# Refining a minibinder against a ribosomal protein acetyltransferase

The target is [ribosomal protein bS18]-alanine N-acetyltransferase from Bacillota.

Target sequence: MQMEDIPFICEIEQEAFTTPWTKGAFENELTNNQFAHYMIMDSGGEVAGYGGMWLIMEEAHVTNIAVRDSFRGRKLGERLMRELMKTAAFLGAIRMTLEVRASNYVAQNLYEKVGFRSVGVRRGYYTDNREDAVIMWADLPKRRKDSLGD

Starting binder sequence: QPPREAFEEIQEIAIKLGKNPNDPEALREIIKELREFLRKYKEKPELYIPKRIAKNLIKYAKKLLQ

Folding the sequences together gives this model.
Amino acid sequence: MQMEDIPFICEIEQEAFTTPWTKGAFENELTNNQFAHYMIMDSGGEVAGYGGMWLIMEEAHVTNIAVRDSFRGRKLGERLMRELMKTAAFLGAIRMTLEVRASNYVAQNLYEKVGFRSVGVRRGYYTDNREDAVIMWADLPKRRKDSLGD
Amino acid sequence: QPPREAFEEIQEIAIKLGKNPNDPEALREIIKELREFLRKYKEKPELYIPKRIAKNLIKYAKKLLQ
């Protein structure tokens, strides 16, 4: 992810989330936060999606993952998630965590497909509608020699 | 995705930690800030991820102090 990607990321954020992160928050992640790792999915020269995580010690914490609505149905969400997991494992993480809306069965099924398991529910987690969050964890492979690099 | 305000607060602390990896007094102050973050949000279960991040940042800062 580069600074010039941020306007497109903010568009996807507004599409995907009721409380999108600010432009400044992404700028700080990219320029000042050494724990943060963000990537884009490019499809045909267009930013089709993005994902980010914080890697601290042996754990990766997914901050955001979203695919632009016009690119849904092309398995880009799965590809993006697998790339985040590969990058985390390459950088030394042994586990990854995320939270997801209890009603978002599509995302939960995707996360289970790539190795996440539900470990708990946080009642009233999402402030917009008081929806519960499913907390999920995945174990990561100890080493990946074939990471795509970034 | 963590709530915006708590995320921005933990982000500021994480950036400060990353800028001061070899400064023991800064690291001790950062650990104090992270403990205050955890105390401030003790009764907020919806902040699971930011609190997990704060706990891991404390571990990281303590490792740098060794």
């Amino acid at each position: 992810m580069q600074m010039e990607d941020i306007p497109f990321i903010c568009e996807i954020e507004q599409e995907a989330f009721t409380t999108p992160w600010t432009k400044g928050a992404f700028e700080n992640e990219l320029t000042n936060n050494q724990f943060a790792h963000y990537m884009i999915m490019d499809s045909g020269g267009e930013v089709a999606g993005y994902g980010g995580m914080w890697l601290i010690m042996e754990e990766a914490h997914v901050t955001n993952i979203a695919v632009r609505d016009s690119f849904r149905g092309r398995k880009l969400g799965e590809r993006l998630m697998r790339e985040l997991m590969k990058t985390a494992a390459f950088l030394g993480a042994i586990r990854m965590t995320l939270e997801v809306r209890a009603s978002n069965y599509v995302a939960q099924n995707l996360y289970e497909k790539v190795g996440f398991r539900s470990v708990g529910v946080r009642r009233g987690y999402y402030t917009d509608n008081r929806e519960d969050a499913v907390i999920m964890w995945a174990d990561l492979p100890k080493r990946r020699k074939d990471s795509l690099g970034d | 995705q963590p709530p915006r305000e708590a995320f921005e607060e933990i982000q500021e602390i994480a950036i400060k930690l990353g800028k001061n990896p070899n400064d023991p007094e800064a690291l001790r102050e950062i650990i104090k800030e992270l403990r205050e973050f955890l105390r401030k949000y003790k009764e907020k279960p919806e902040l699971y991820i930011p609190k997990r991040i704060a706990k891991n940042l404390i571990k990281y800062a303590k490792k740098l102090l060794q």

All structures and binding outcomes described here come from computation, and none has been measured.

## Round 1: P2D and Q11F

With P2D and Q11F, the binder scores far below the starting design. Q11, in the binder's first helix, hydrogen-bonds to target E29. Phenylalanine lies against target N28, E29, N33 and W54 but cannot make that bond, and binder F7 and A14 lose touch with W54. Position 2 stays marginal to the interface. Disrupting this polar patch may be costly, though the mutations are not separated.

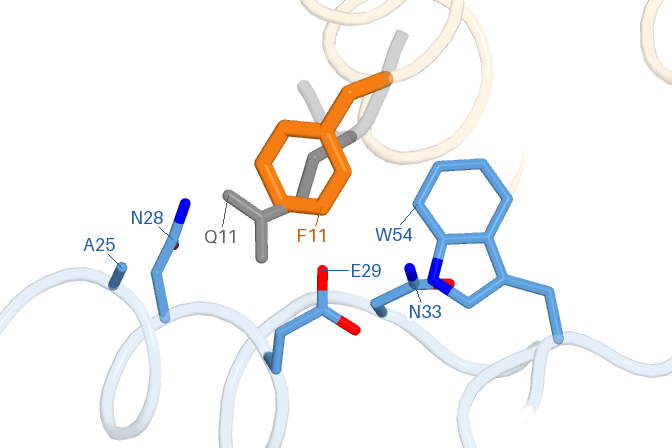
Q11F near target N28, E29, N33 and W54, with the old side chain gray, the new one orange and target residues blue. Dashes in these pictures mark polar contacts in a single prediction; a bond that most other predictions lack is treated as absent in the text.

## Round 2: A14Y and R52H

Combining A14Y with R52H makes predicted affinity fall sharply. Binder A14 sits against target F35 and W54. Tyrosine adds hydrogen bonds to target E29 and N33, while binder I15 loses N33. In the third helix, R52's salt bridge to target E59 becomes a hydrogen bond from histidine, which is shorter and mostly uncharged. Both crowding and lost charge pairing could contribute.

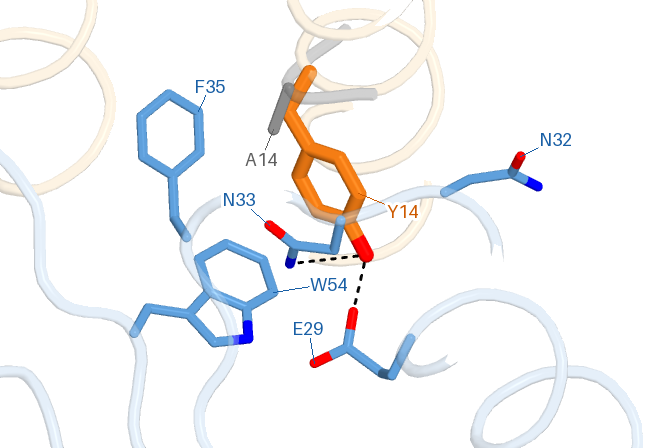
A14Y among target E29, N33, F35 and W54.

## Round 3: E8N and A14Y

Paired with E8N, A14Y comes out behind the starting design in the prediction. Binder position 8 has no lasting target contact in either form. Y14 again hydrogen-bonds to target E29 and N33, but alanine's contact with target F35 is gone, as is binder I15's with N33. The tyrosine is the likelier cause: new hydrogen bonds need not compensate for disturbed packing.

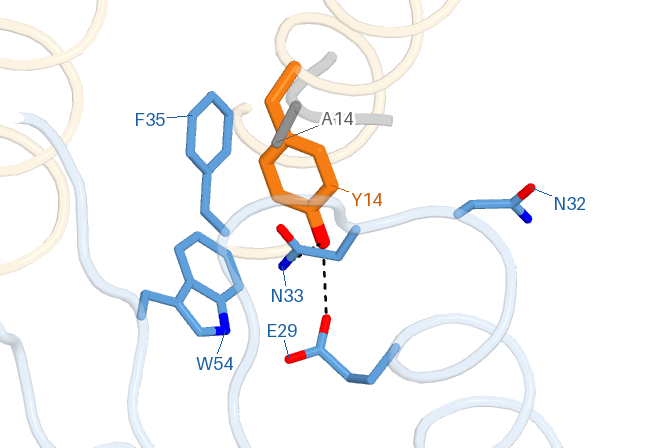
A14Y beside target E29, N33, F35 and W54.

## Round 4: N56A and Y60I

The design carrying N56A and Y60I is inferior by the score. Alanine at binder position 56 still touches target I56 but gives up the hydrogen bond to target E59. Further along the third helix, isoleucine retains Y60's contacts with target F35 and M57 and adds target I56. The missing bond or the missing aromatic ring could explain the decline.

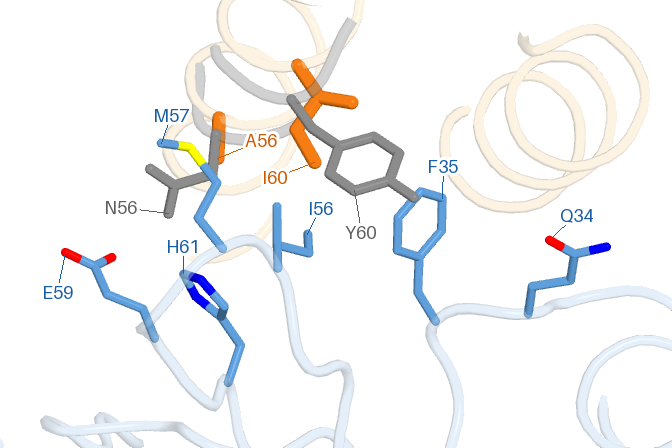
Y60I and N56A facing target F35, I56, M57 and E59.

## Round 5: E46M and Y60W

E46M and Y60W leave predicted affinity about the same, so the starting design remains the best design so far. Methionine in the binder's loop rests against target Y125, as glutamate did, and tryptophan covers target F35 and M57, as tyrosine did. Both sites appear to tolerate these replacements, unless opposing effects cancel.

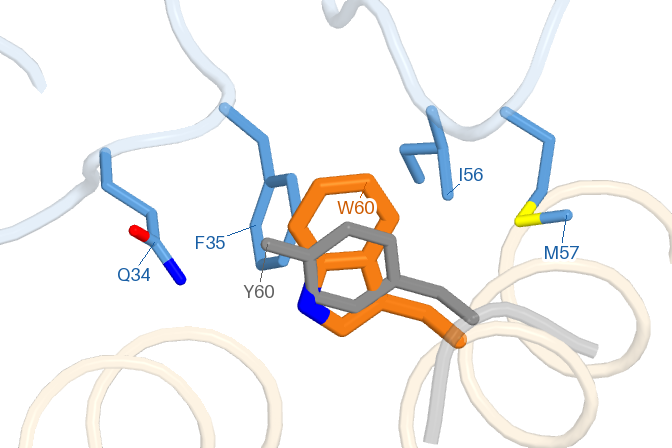
Y60W next to target F35 and M57.

## Round 6: I15L and K63R

Predicted affinity falls with I15L and K63R. Leucine at binder position 15 meets the same target residues as isoleucine, N32 and N33. Near the binder's C-terminus, arginine makes fuller contact with target M57 than lysine did. The contacts offer no clear explanation for the loss.

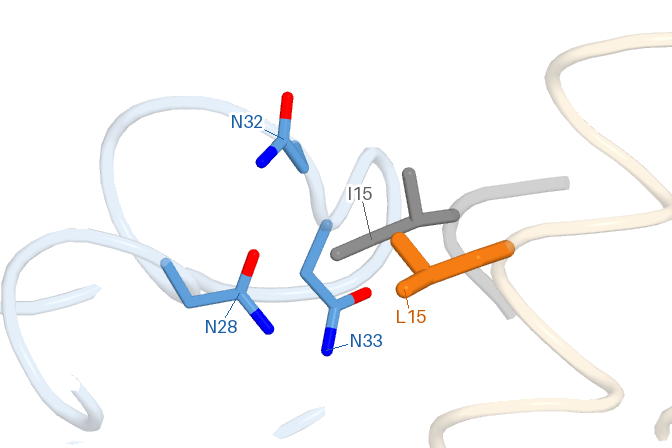
I15L alongside target N28, N32 and N33.

## Round 7: I10M and I53A

I10M with I53A scores above the starting design, and both are carried forward. Binder position 10 stays against target W54. Binder I53 pressed against target W54, I56 and H61, which alanine only grazes. Meanwhile the binder's N-terminal region gains contacts: Q1 with target W21, P2 with target T63, and R4 with the backbone of target P20. Removing bulk may let the binder settle more comfortably against the target's strands.

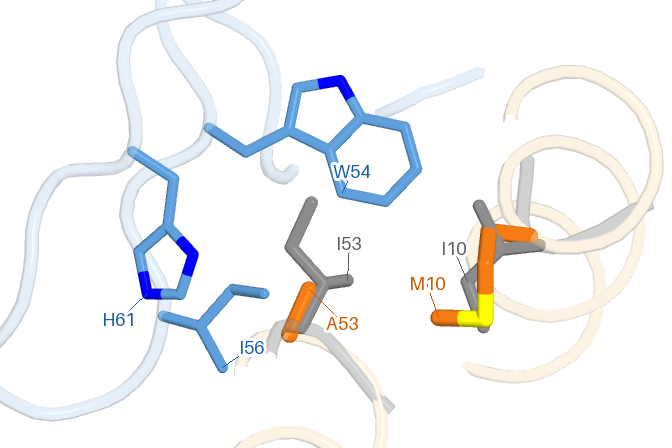
I53A and I10M opposite target W54, I56 and H61.

## Round 8: E46D

Predicted affinity rises with E46D, giving a new best design so far. Binder E46 lay against target Y125 and hydrogen-bonded to it through the backbone. Aspartate instead forms a salt bridge with target R122, while binder L47 takes up contact with Y125. The charge is unchanged, so the shorter side chain probably places it better.

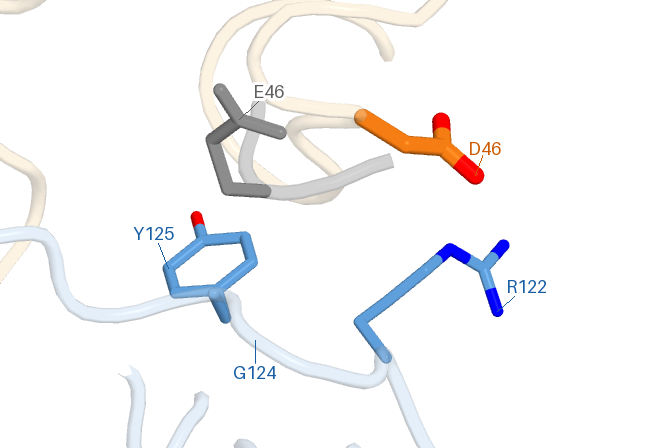
E46D near target R122 and Y125.

## Round 9: M10I

Reverting binder position 10 with M10I scores level with the best design so far, and methionine stays. Either hydrophobic side chain lies against target W54. This near equivalence suggests that I53A supplied most of the gain in round 7.

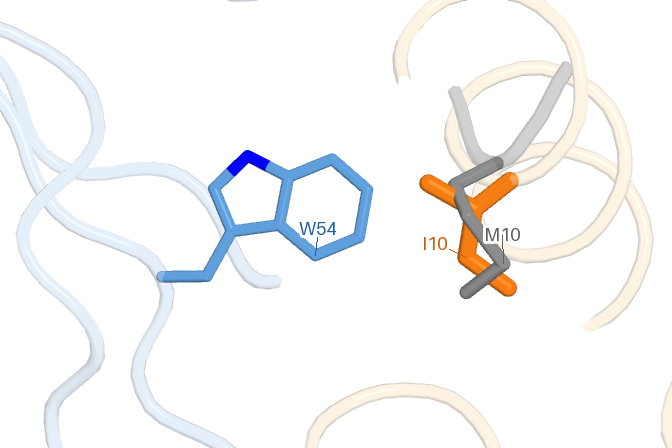
M10I against target W54.

## Round 10: L57H

L57H comes out behind in the prediction. Binder L57 contacts target F35 and I56, and histidine keeps both partners, although distant binder Q1 loses its hydrogen bond to target N64. A polar ring probably suits this greasy patch less well than leucine, since burying its nitrogens without bonding partners costs energy.

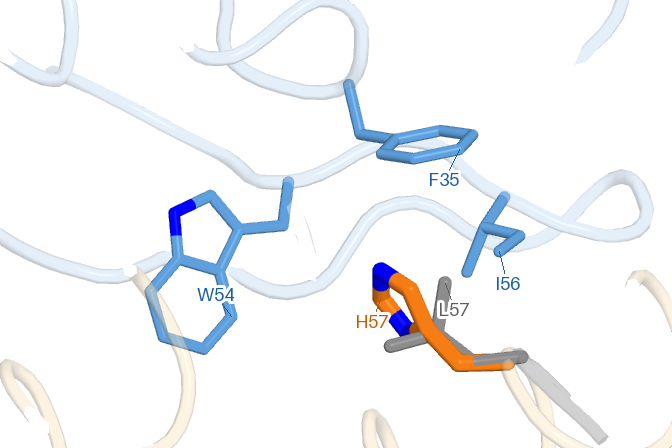
L57H by target F35, W54 and I56.

## Round 11: P2Y

The score is essentially unmoved by P2Y, which is not kept. Binder P2 touches target W21 and T63, and with tyrosine the backbone hydrogen-bonds to both. However, hydrogen bonds from binder Q1 to target N64 and from binder N56 to target H61 disappear. The gains and losses may simply offset each other.

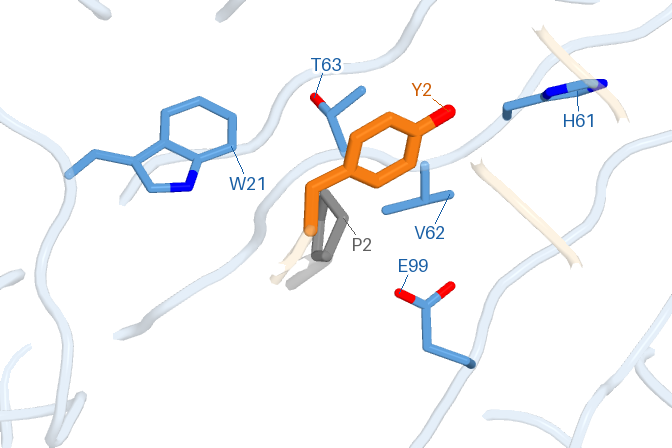
P2Y near target W21 and T63.

## Round 12: A14F and I49L

Together, A14F and I49L score below the best design so far. Phenylalanine at binder position 14 adds contacts with target N33 and I56, but binder I15 again loses N33. Leucine at binder position 49 keeps target H61 and E99 and gains a backbone hydrogen bond to E99, yet lets go of target T97 and L98. Either change in shape could be responsible.

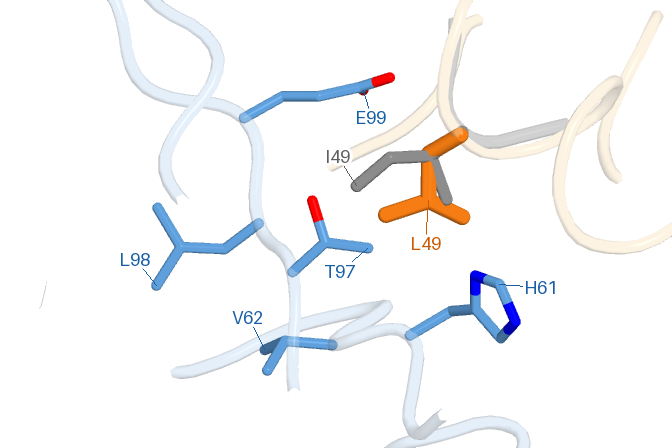
I49L among target H61, T97, L98 and E99.

## Round 13: R4L and K19I

R4L plus K19I proves inferior by the score. Binder R4 lies against target W21 and hydrogen-bonds to the backbone of target P20. Leucine preserves only the W21 contact. Binder K19 merely brushes target N32, and isoleucine makes no stable contact. The lost arginine bond is a plausible cause, though it is not tested alone.

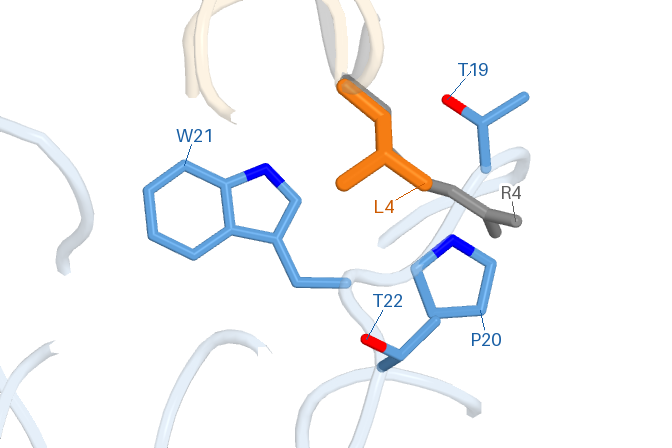
R4L beside target P20 and W21.

## Round 14: A6P and N56M

A6P and N56M come out ahead in the prediction, and both join the best design so far. Binder position 6 makes no persistent target contact, so proline may act, if at all, by shaping the start of the first helix. Binder N56 touched target I56 and hydrogen-bonded to target E59 and H61. Methionine trades those bonds for packing across target I56, M57 and E59, and binder K59 also reaches M57. A long, flexible, nonpolar side chain seems to suit this surface.

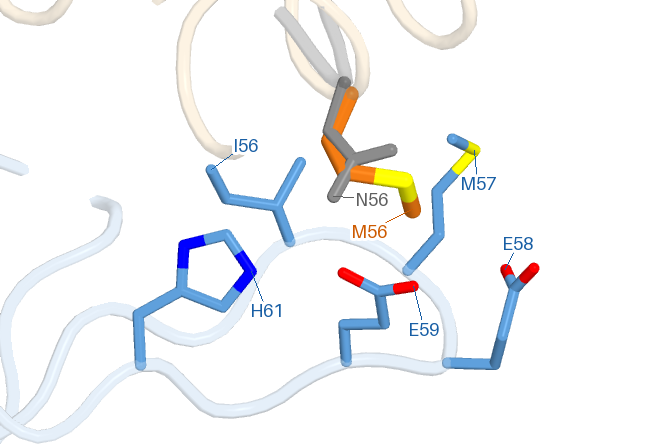
N56M facing target I56, M57, E59 and H61.

## Round 15: F7L and A14K

Predicted affinity drops steeply with F7L and A14K. Leucine at binder position 7 keeps target W21 and W54 but loses target E29, and binder P2 slips away from target W21 and T63. Lysine at binder position 14 reaches target N33 while placing a charge beside target F35 and W54. Every enlargement of A14 so far accompanies a loss, hinting at limited room, though always with a second mutation present.

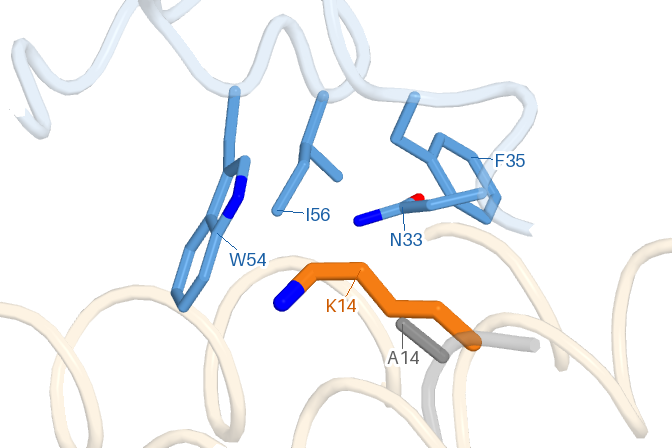
A14K amid target N33, F35 and W54.

## Round 16: M56A

M56A scores below the best design so far. Alanine at binder position 56 retains target I56 but cannot reach target M57 or E59. This single change shows that the methionine side chain contributes to the predicted binding. It supports a role for N56M in round 14, without ruling out help from A6P.

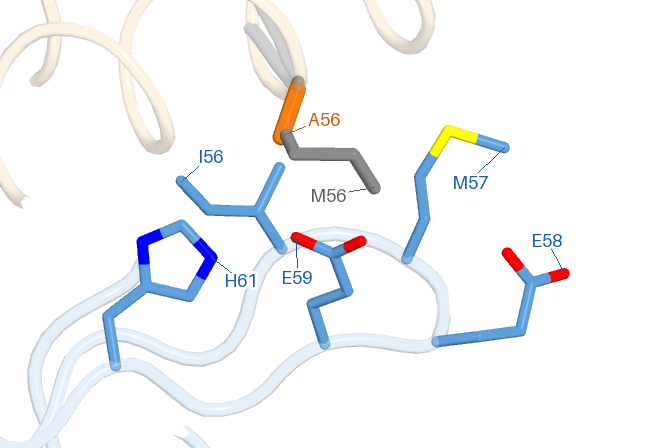
M56A opposite target I56, M57 and E59.

## Round 17: I15Y

With I15Y, predicted affinity falls. Tyrosine keeps binder I15's contacts with target N28, N32 and N33 and adds a hydrogen bond to target E29. However, binder F7 loses E29, and binder Q11 loses its bond to the backbone of target A25. The ring may disturb a network that fits better around isoleucine.

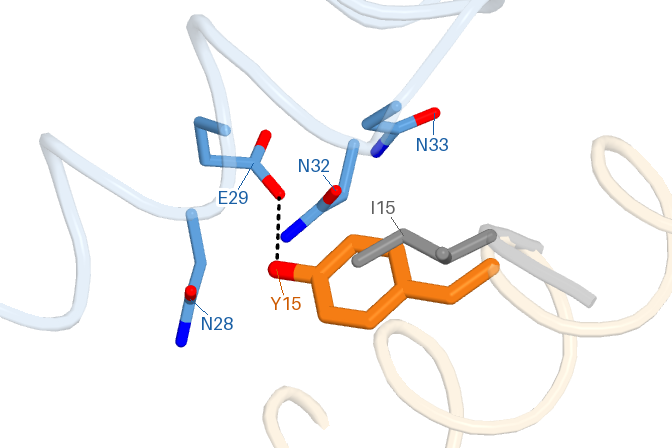
I15Y near target N28, E29, N32 and N33.

## The final design

The best design overall comes from round 14 and carries A6P, I10M, E46D, I53A and N56M. It scores far above the start, and its interface is predicted with confidence.

Final binder sequence: QPPREPFEEMQEIAIKLGKNPNDPEALREIIKELREFLRKYKEKPDLYIPKRAAKMLIKYAKKLLQ

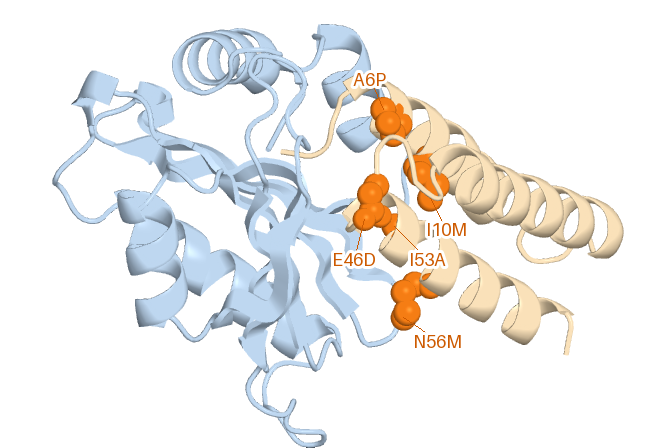
The final complex, with the target pale blue, the binder pale orange and side chains that differ from the start as orange spheres.

## What this target wants from a binder

The predictions favor nonpolar coverage of target W21, F35, W54, I56 and M57. On the binder's first helix, that means an aromatic F7, methionine or isoleucine at position 10, and a small A14. On its third helix, they favor a small A53, a long M56, an aliphatic L57, and tyrosine or tryptophan at position 60. Binder I15 fits against target N28, N32 and N33, and binder I49 against the strands bearing target H61 and T97.

Around this core, the favored design has well-placed polar groups. Binder D46 pairs with target R122, and binder R52 with target E59. Binder Q11 hydrogen-bonds to target N28 and E29, and binder R4 to the backbone of target P20. Binder Y48 also bonds to target W137, but it is never varied. Support is most direct for I15, D46, M56 and L57, where single mutations change the outcome.

The predictions argue against histidine at binder position 57, alanine at 56 and tyrosine at 15. On evidence from paired mutations, they also discourage bulk at 14 and replacing R4, Q11 or R52. Extra hydrogen bonds alone do not ensure higher predicted affinity, and a side chain's fit with its neighbors appears to matter more.